User: The target is a CsgH-like domain-containing protein from Pontibacter.

Target sequence: MNLLLLMCLATIVFAGQQTQATPYDARIETEWQDGRLQISNVFENNSPGKANFTYKFRCSRQGRSGTSTTSQAGAFQAAPGQTVTLSQTTVSVSPADDLRLHLDVFRDGKPVATATYSSGQE

Starting minibinder sequence: MKKEIRIKVESPEESIALSNQLNDKDGYDYEYEAMTGIFDITYDVEKIGEKPKLSFNGKEFPIEYLN

Model: The structures and binding effects that follow may be plausible, but all are computed rather than measured.

User: Briefly, what do the binder mutations Asp26Gln, Tyr30Phe and Glu31Tyr together do to predicted binding?

Model: They impair it severely. In the starting design, our baseline, loop residue Asp26 forms a salt bridge with target Arg61 and a hydrogen bond to Ser65. On the binder's second strand, Tyr30 rests against target Thr70 and pairs its backbone with Ser71, which Glu31 only grazes. The variant has no reliable placement on the target, and no single mutation can be blamed.

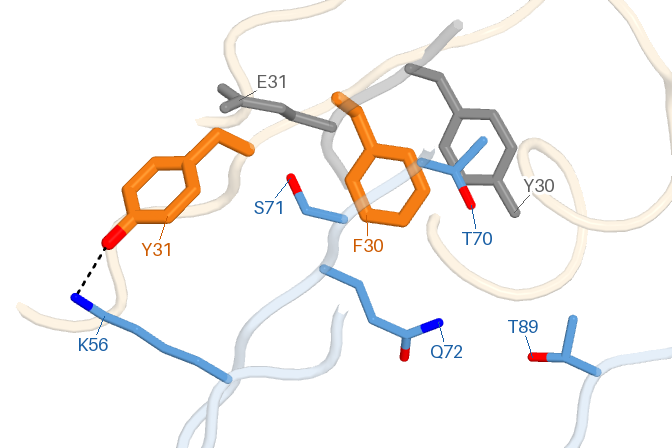
Tyr30Phe and Glu31Tyr near target Thr70, Ser71 and Gln72, with old side chains gray, new ones orange and target residues blue. In every panel, a dashed line is a polar contact in that particular model; only those that persist from model to model count as bonds in the text.

User: Where does the Met35Trp variant land relative to the baseline?

Model: Below it in predicted binding. Met35, in a binder loop, lies against target Gly74 and Ala75. Tryptophan sits against Ala73 and Gly74 instead, and binder Glu33 loses its contact with Ala73. The rigid ring may fit these small residues less well than flexible methionine does.

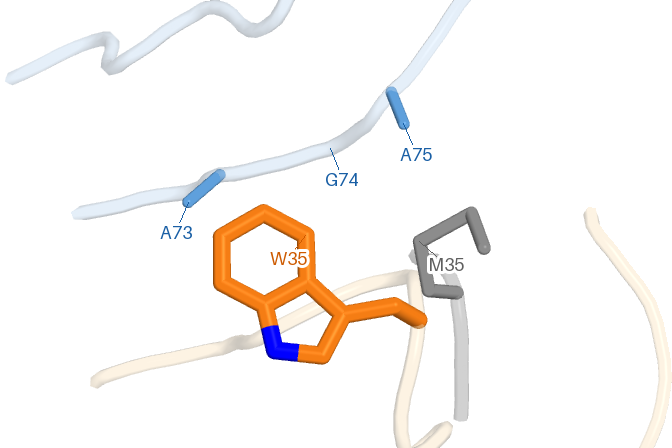
Met35Trp with target Ala73, Gly74 and Ala75.

User: Is Glu31Leu bad news for binding?

Model: Yes, predicted binding suffers badly. Binder Glu31 only skims target Ser71, yet with leucine the complex cannot be modelled with confidence. So faint a contact does not explain the loss.

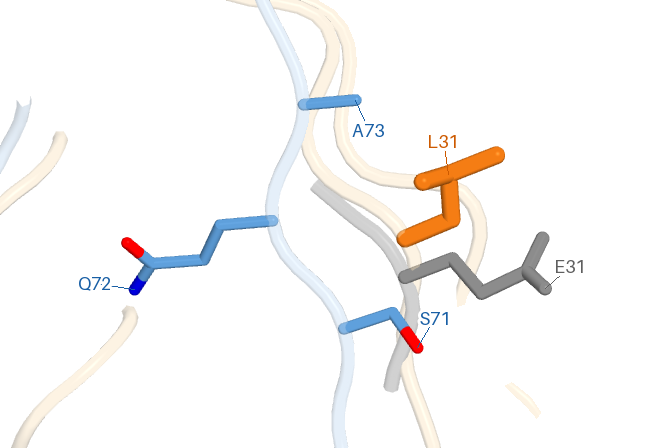
Glu31Leu beside target Ser71, Gln72 and Ala73.

User: Describe the change in predicted affinity resulting from Asn20Tyr.

Model: Predicted affinity falls steeply. Asn20, on the binder's first helix, hydrogen-bonds to target Thr89 and the backbone of Thr90. The variant finds no convincing binding position, perhaps because tyrosine is too large to fit where the short amide reaches the target strand.

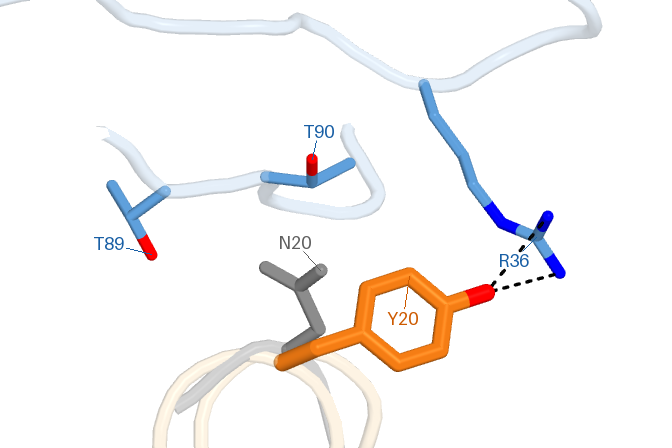
Asn20Tyr near target Arg36, Thr89 and Thr90.

User: In short, how does Glu31Gln affect binding?

Model: It greatly impairs predicted binding. Glutamine keeps roughly the shape of glutamate but drops its charge, and the binder's placement again becomes uncertain. Since leucine also fares poorly, the charge may matter, though the light touch on target Ser71 does not show why.

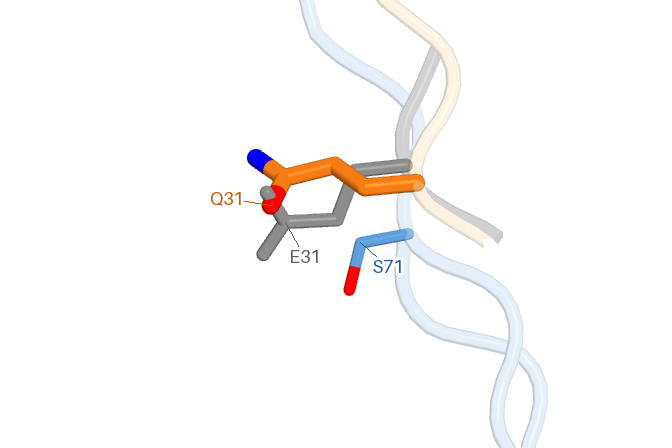
Glu31Gln next to target Ser71.

User: How does Tyr32Asn compare with the baseline?

Model: Its predicted binding is far below. Tyr32, on the binder's second strand, makes backbone hydrogen bonds with target Ser71 and Ala73 and leans on Gln72. Asparagine yields no dependable model of the complex. It offers less surface and is less suited to strands, so it may weaken both the packing and the pairing.

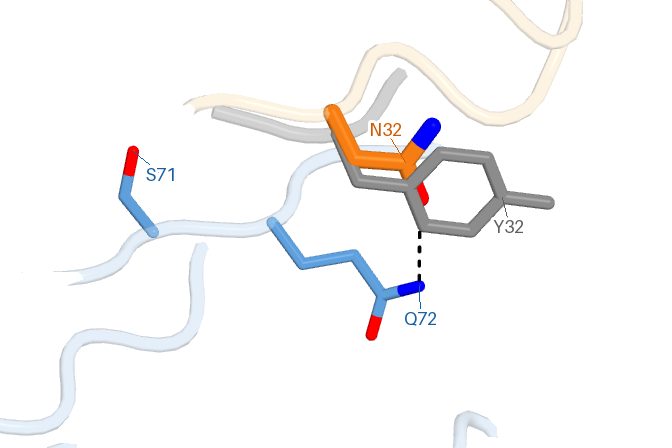
Tyr32Asn with target Ser71 and Gln72.

User: Do Ser19Gly, Asp24Gln and Lys47Arg together spell trouble?

Model: Yes, predicted binding suffers heavily. On the baseline's helix, Ser19 hydrogen-bonds to target Thr89, while Asp24 forms a salt bridge with Arg36 and a hydrogen bond to Ser92. Binder loop residue Lys47 bonds to the backbone of target Ser65. How the variant would dock is unclear. Losing the hydroxyl or the negative charge could hurt, but the effects cannot be separated.

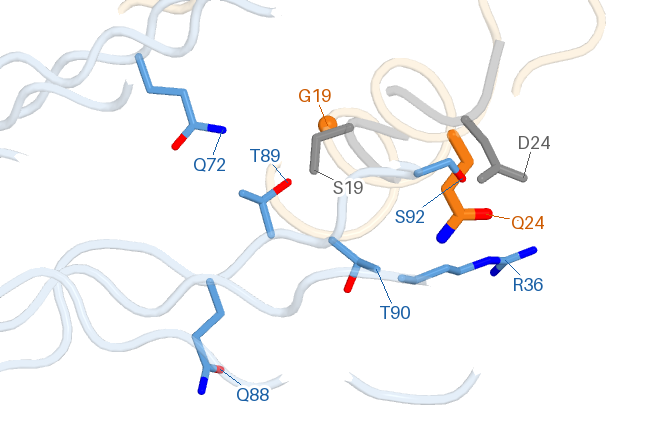
Asp24Gln and Ser19Gly near target Arg36, Thr89, Thr90 and Ser92.

User: What happens to predicted affinity with Tyr30Gln?

Model: Predicted affinity rises, and this variant becomes the baseline. Like the tyrosine, Gln30 contacts target Thr70 and pairs with the Ser71 backbone, but it adds a hydrogen bond to Thr70 and backbone pairing with Thr69. Elsewhere, binder Ser19 gains a hydrogen bond to target Gln72, Asn23 to Thr70, and the Lys25 backbone to Arg61. A slim polar side chain seems to suit this hydroxyl-rich strand and may let the helix settle against it.

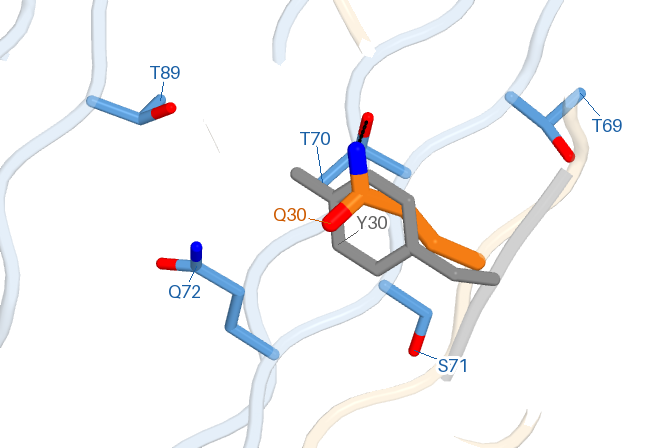
Tyr30Gln with target Thr69, Thr70, Ser71 and Gln72.

User: Briefly, Tyr32Phe with Glu33Lys and Lys47Val: what is the effect?

Model: They sharply impair predicted binding. In the baseline, binder Tyr32 lies along target Ser71 to Ala73, Glu33 rests on Ala73, and Lys47 bonds to the Ser65 backbone. The variant removes a hydroxyl, reverses a charge and shortens a loop side chain all at once. It has no trustworthy bound arrangement, and the cause is unresolved.

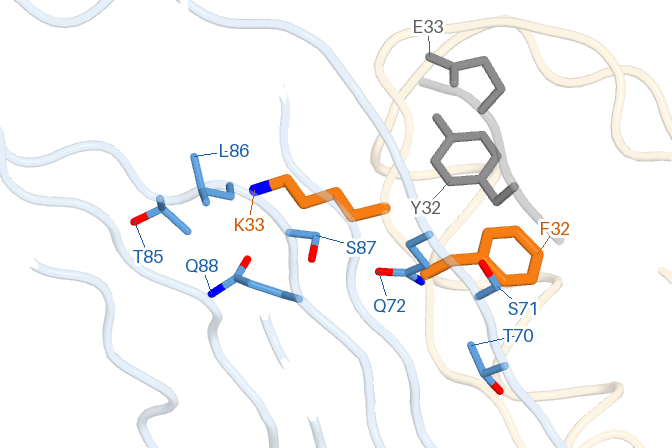
Tyr32Phe and Glu33Lys, with the variant laid onto the earlier design's pose, near target Thr70, Ser71, Gln72 and Gln88.

User: Where does Ile16Gln land relative to the baseline?

Model: Far below it in predicted binding. Either residue at this position in the binder's helix just brushes target Gln88, so the contacts do not account for the drop. Isoleucine may help the binder's own packing, but that is conjecture.

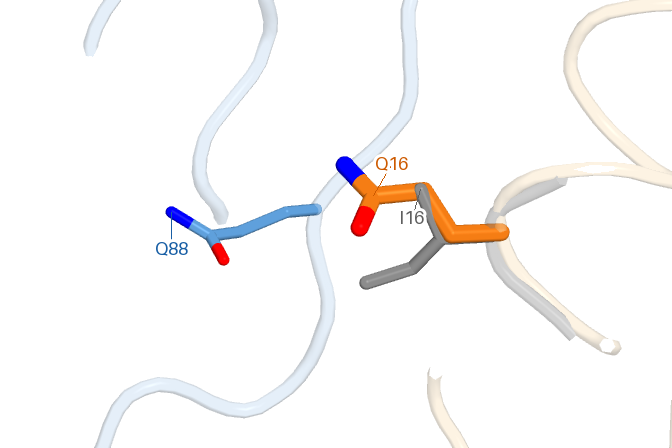
Ile16Gln beside target Gln88.

User: Is the combination of Asp29Tyr, Glu31Asp and Glu33Leu bad news?

Model: Yes, predicted binding suffers greatly. Along the baseline's second strand, Asp29 hydrogen-bonds to target Thr69, Glu31 now sits against Ser71, and Glu33 against Ala73. The variant cannot be placed reliably. This fits the sensitivity of position 31, although either of the other mutations could contribute.

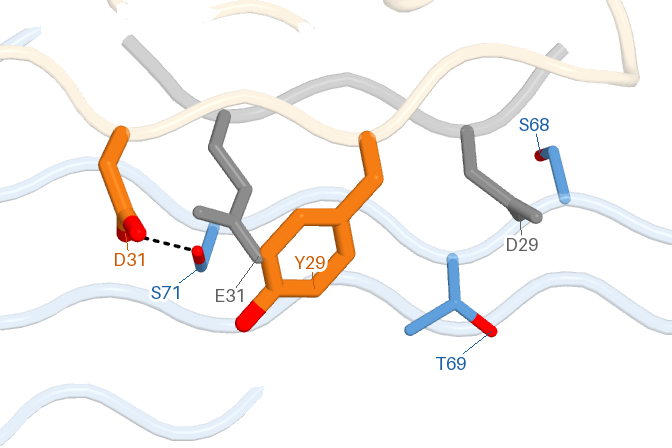
Asp29Tyr and Glu31Asp with target Ser68, Thr69 and Ser71.

User: Describe the change in predicted affinity from Tyr28Val, Glu33Asp and Lys47Met together.

Model: Predicted affinity rises, and all three carry forward into the new baseline. On the binder strand, Val28 keeps the tyrosine's backbone pairing with target Thr69, while the shorter Asp33 nearly loses touch with Ala73. Met47 trades lysine's hydrogen bond to the target Ser65 backbone for packing against that residue, and binder Met35 gains contact with Gly74. Valine's preference for strands could help, but no mutation can be credited individually.

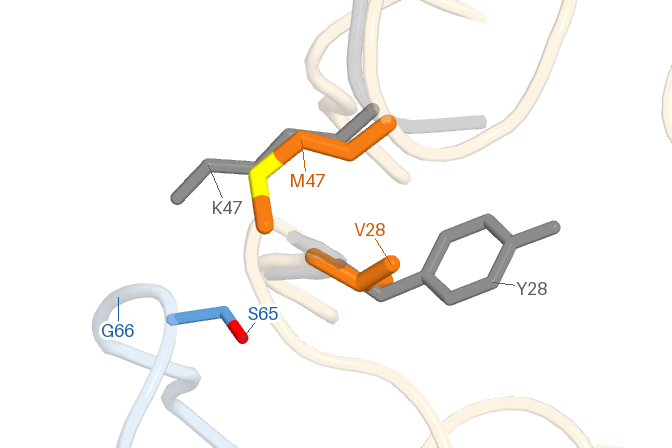
Tyr28Val and Lys47Met near target Ser65 and Gly66.

User: In brief, what does Asn20Tyr do on this baseline?

Model: It severely impairs predicted binding here too. Binder Tyr20 still touches target Thr90 but gives up asparagine's hydrogen bonds to Thr89 and the Thr90 backbone. It instead lies against Arg36 and hydrogen-bonds to it, while binder Asp24 loses its salt bridge with that arginine. The ring appears to gain its contact at the expense of more useful ones.

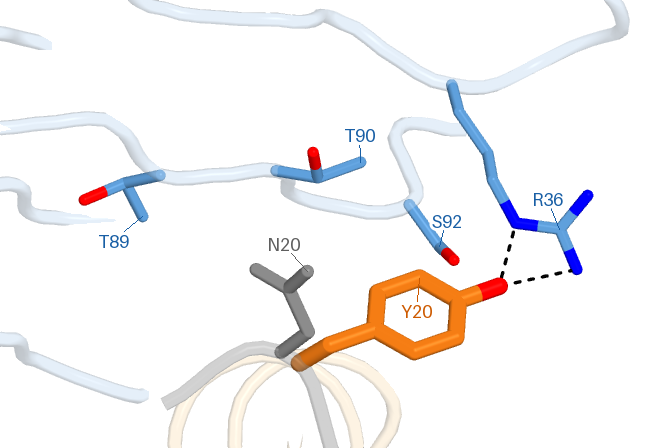
Asn20Tyr among target Arg36, Thr89, Thr90 and Ser92.

User: How does Lys25Thr stand against the baseline?

Model: Far below it in predicted binding. The backbone hydrogen bond from this binder loop position moves from target Arg61 to Ser68. The backbones of binder Asn23 and Gly27 gain bonds to Arg61 and Ser68 respectively, while Asp26 loses its packing against target Gly66. Branched threonine may reshape the loop, but these exchanges do not clearly explain so large a fall.

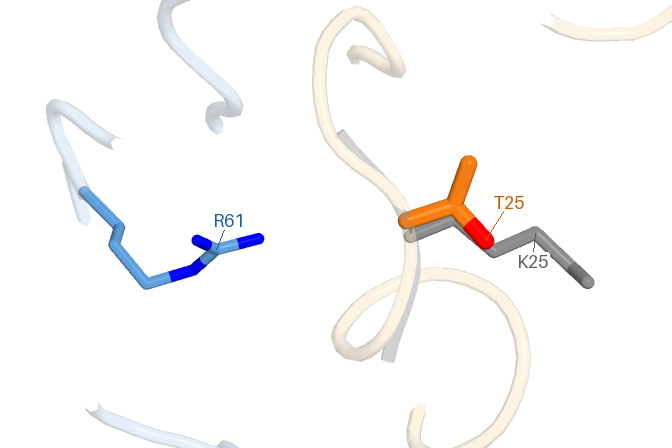
Lys25Thr near target Arg61.

User: Is Gln30Ile bad news for binding?

Model: Yes, predicted binding suffers badly. Isoleucine preserves the backbone pairing with target Thr69 and Ser71 and the packing against Thr70, but its side chain cannot hydrogen-bond to Thr70. Binder Ser19 and Asn20 also lose their bonds to target Thr89, and Glu31 its contact with Ser71, although Asp24 gains packing with Ser92. Taken with the tyrosine comparison, this suggests that glutamine's amide supplies something packing alone does not.

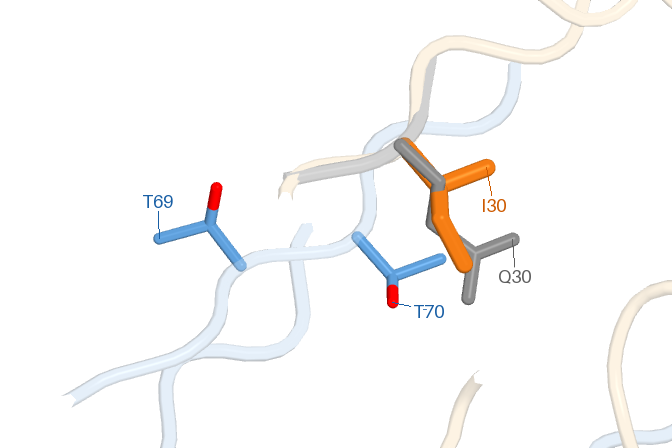
Gln30Ile with target Thr69 and Thr70.

User: How does predicted affinity respond to Asn20Ser?

Model: Predicted affinity rises, making this the baseline. Binder Ser20 gives up the hydrogen bond to target Thr89, keeps the packing and backbone bond with Thr90, and adds a bond to the Thr90 side chain. The binder's Asn23 backbone gains bonds to target Arg61 and Ser68, and Asp24 to the Ser92 backbone. In exchange, binder Lys25 loses its bond to Arg61, Asp29 its bond to the Thr69 backbone, and Glu31 its packing with Ser71. Given tyrosine's results, a small polar residue probably lets the helix sit more snugly.

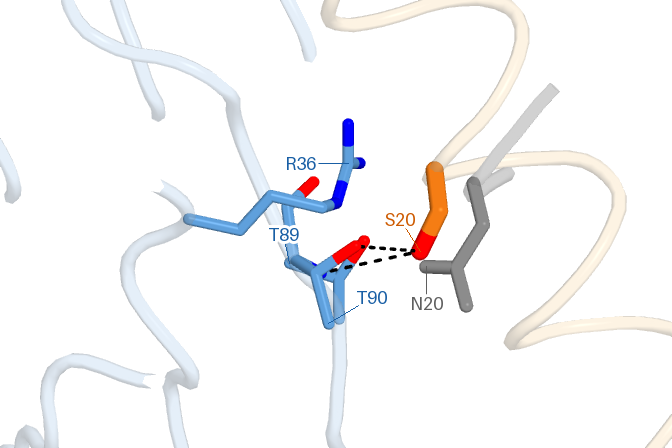
Asn20Ser near target Arg36, Thr89 and Thr90.

User: Briefly, what does Val28Asn do to binding?

Model: It greatly impairs predicted binding. The backbone pairing with target Thr69 survives, while binder Asn23 loses its bond to Ser68 and Lys25 regains one to Arg61. Those shifts explain little. Valine and tyrosine both favor strands more than asparagine does, so the start of the binder's strand may become less stable.

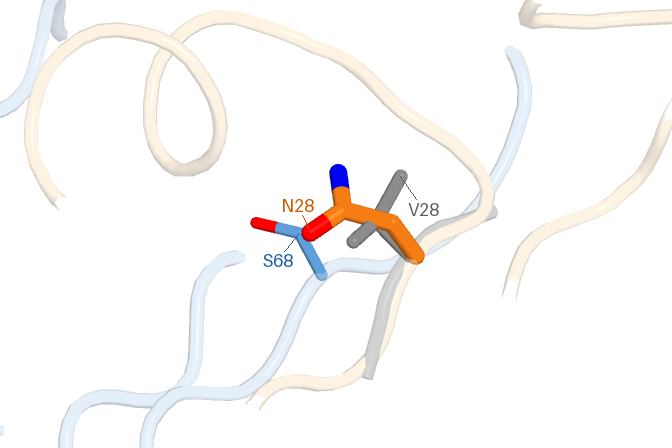
Val28Asn near target Ser68.

User: Where does Asp26Met land relative to the baseline?

Model: About on par in predicted binding, so the baseline keeps Asp26. The aspartate forms a salt bridge with target Arg61, lies against Ser65 and Gly66, and bonds to their backbones. Methionine replaces all this with packing against Arg61 and Thr67. The binder's Lys25 backbone gains bonds to target Arg61 and Ser68, Asn23 switches a backbone bond from Ser68 to Ser92, and Asp24 loses its bond to the Ser92 backbone. The new contacts seem to offset the lost ones, so this salt bridge appears replaceable.

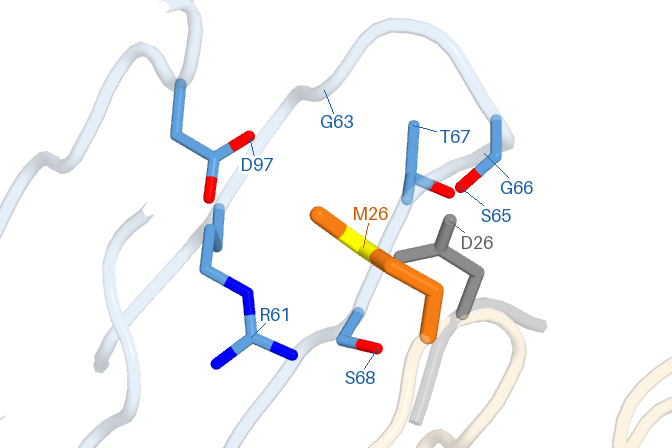
Asp26Met with target Arg61, Ser65, Gly66 and Thr67.

User: Which design is best overall?

Model: The one carrying Asn20Ser, Tyr28Val, Tyr30Gln, Glu33Asp and Lys47Met. It is predicted to bind far better than the starting design, and its interface is modelled with confidence.

Final sequence: MKKEIRIKVESPEESIALSSQLNDKDGVDQEYDAMTGIFDITYDVEMIGEKPKLSFNGKEFPIEYLN

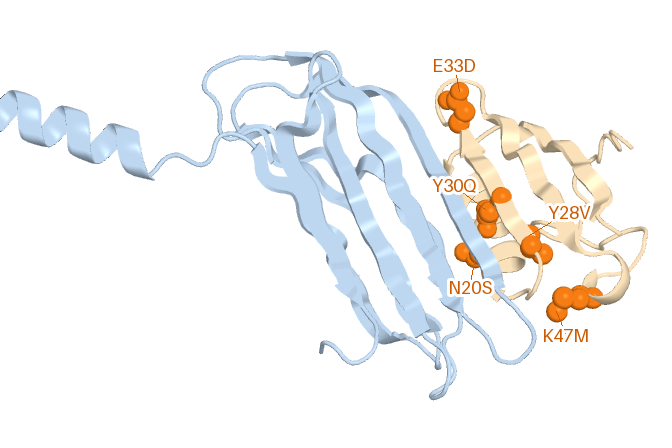
The whole final complex, with the target pale blue, the binder pale orange and side chains that differ from the start as orange spheres.

User: What does this target want from a binder?

Model: The predictions favor a binder that pairs its backbone with the target strand from Thr67 to Ala73, using binder residues 27, 28, 30, 32 and 34. Along that edge, they favor a strand-forming residue such as valine at 28, glutamine at 30 to hydrogen-bond with target Thr70, and tyrosine at 32 against Gln72.

The binder's helix meets target Thr89 to Ser92 mainly through short polar side chains. Serine is favored at 20, alongside Ser19, Asn23 and Asp24, whose charge pairs with target Arg36, although those three are not tested individually. In the binder's loops, position 26 accepts aspartate or methionine beside target Arg61, methionine is preferred to tryptophan at 35, and Met47 is supported only as part of a combination.

The predictions argue against a bulky ring at 20, isoleucine at 30, and asparagine at 28 or 32. They also favor keeping binder Ile16, Lys25 and Glu31, where substitutions carry large predicted costs despite modest contact with the target.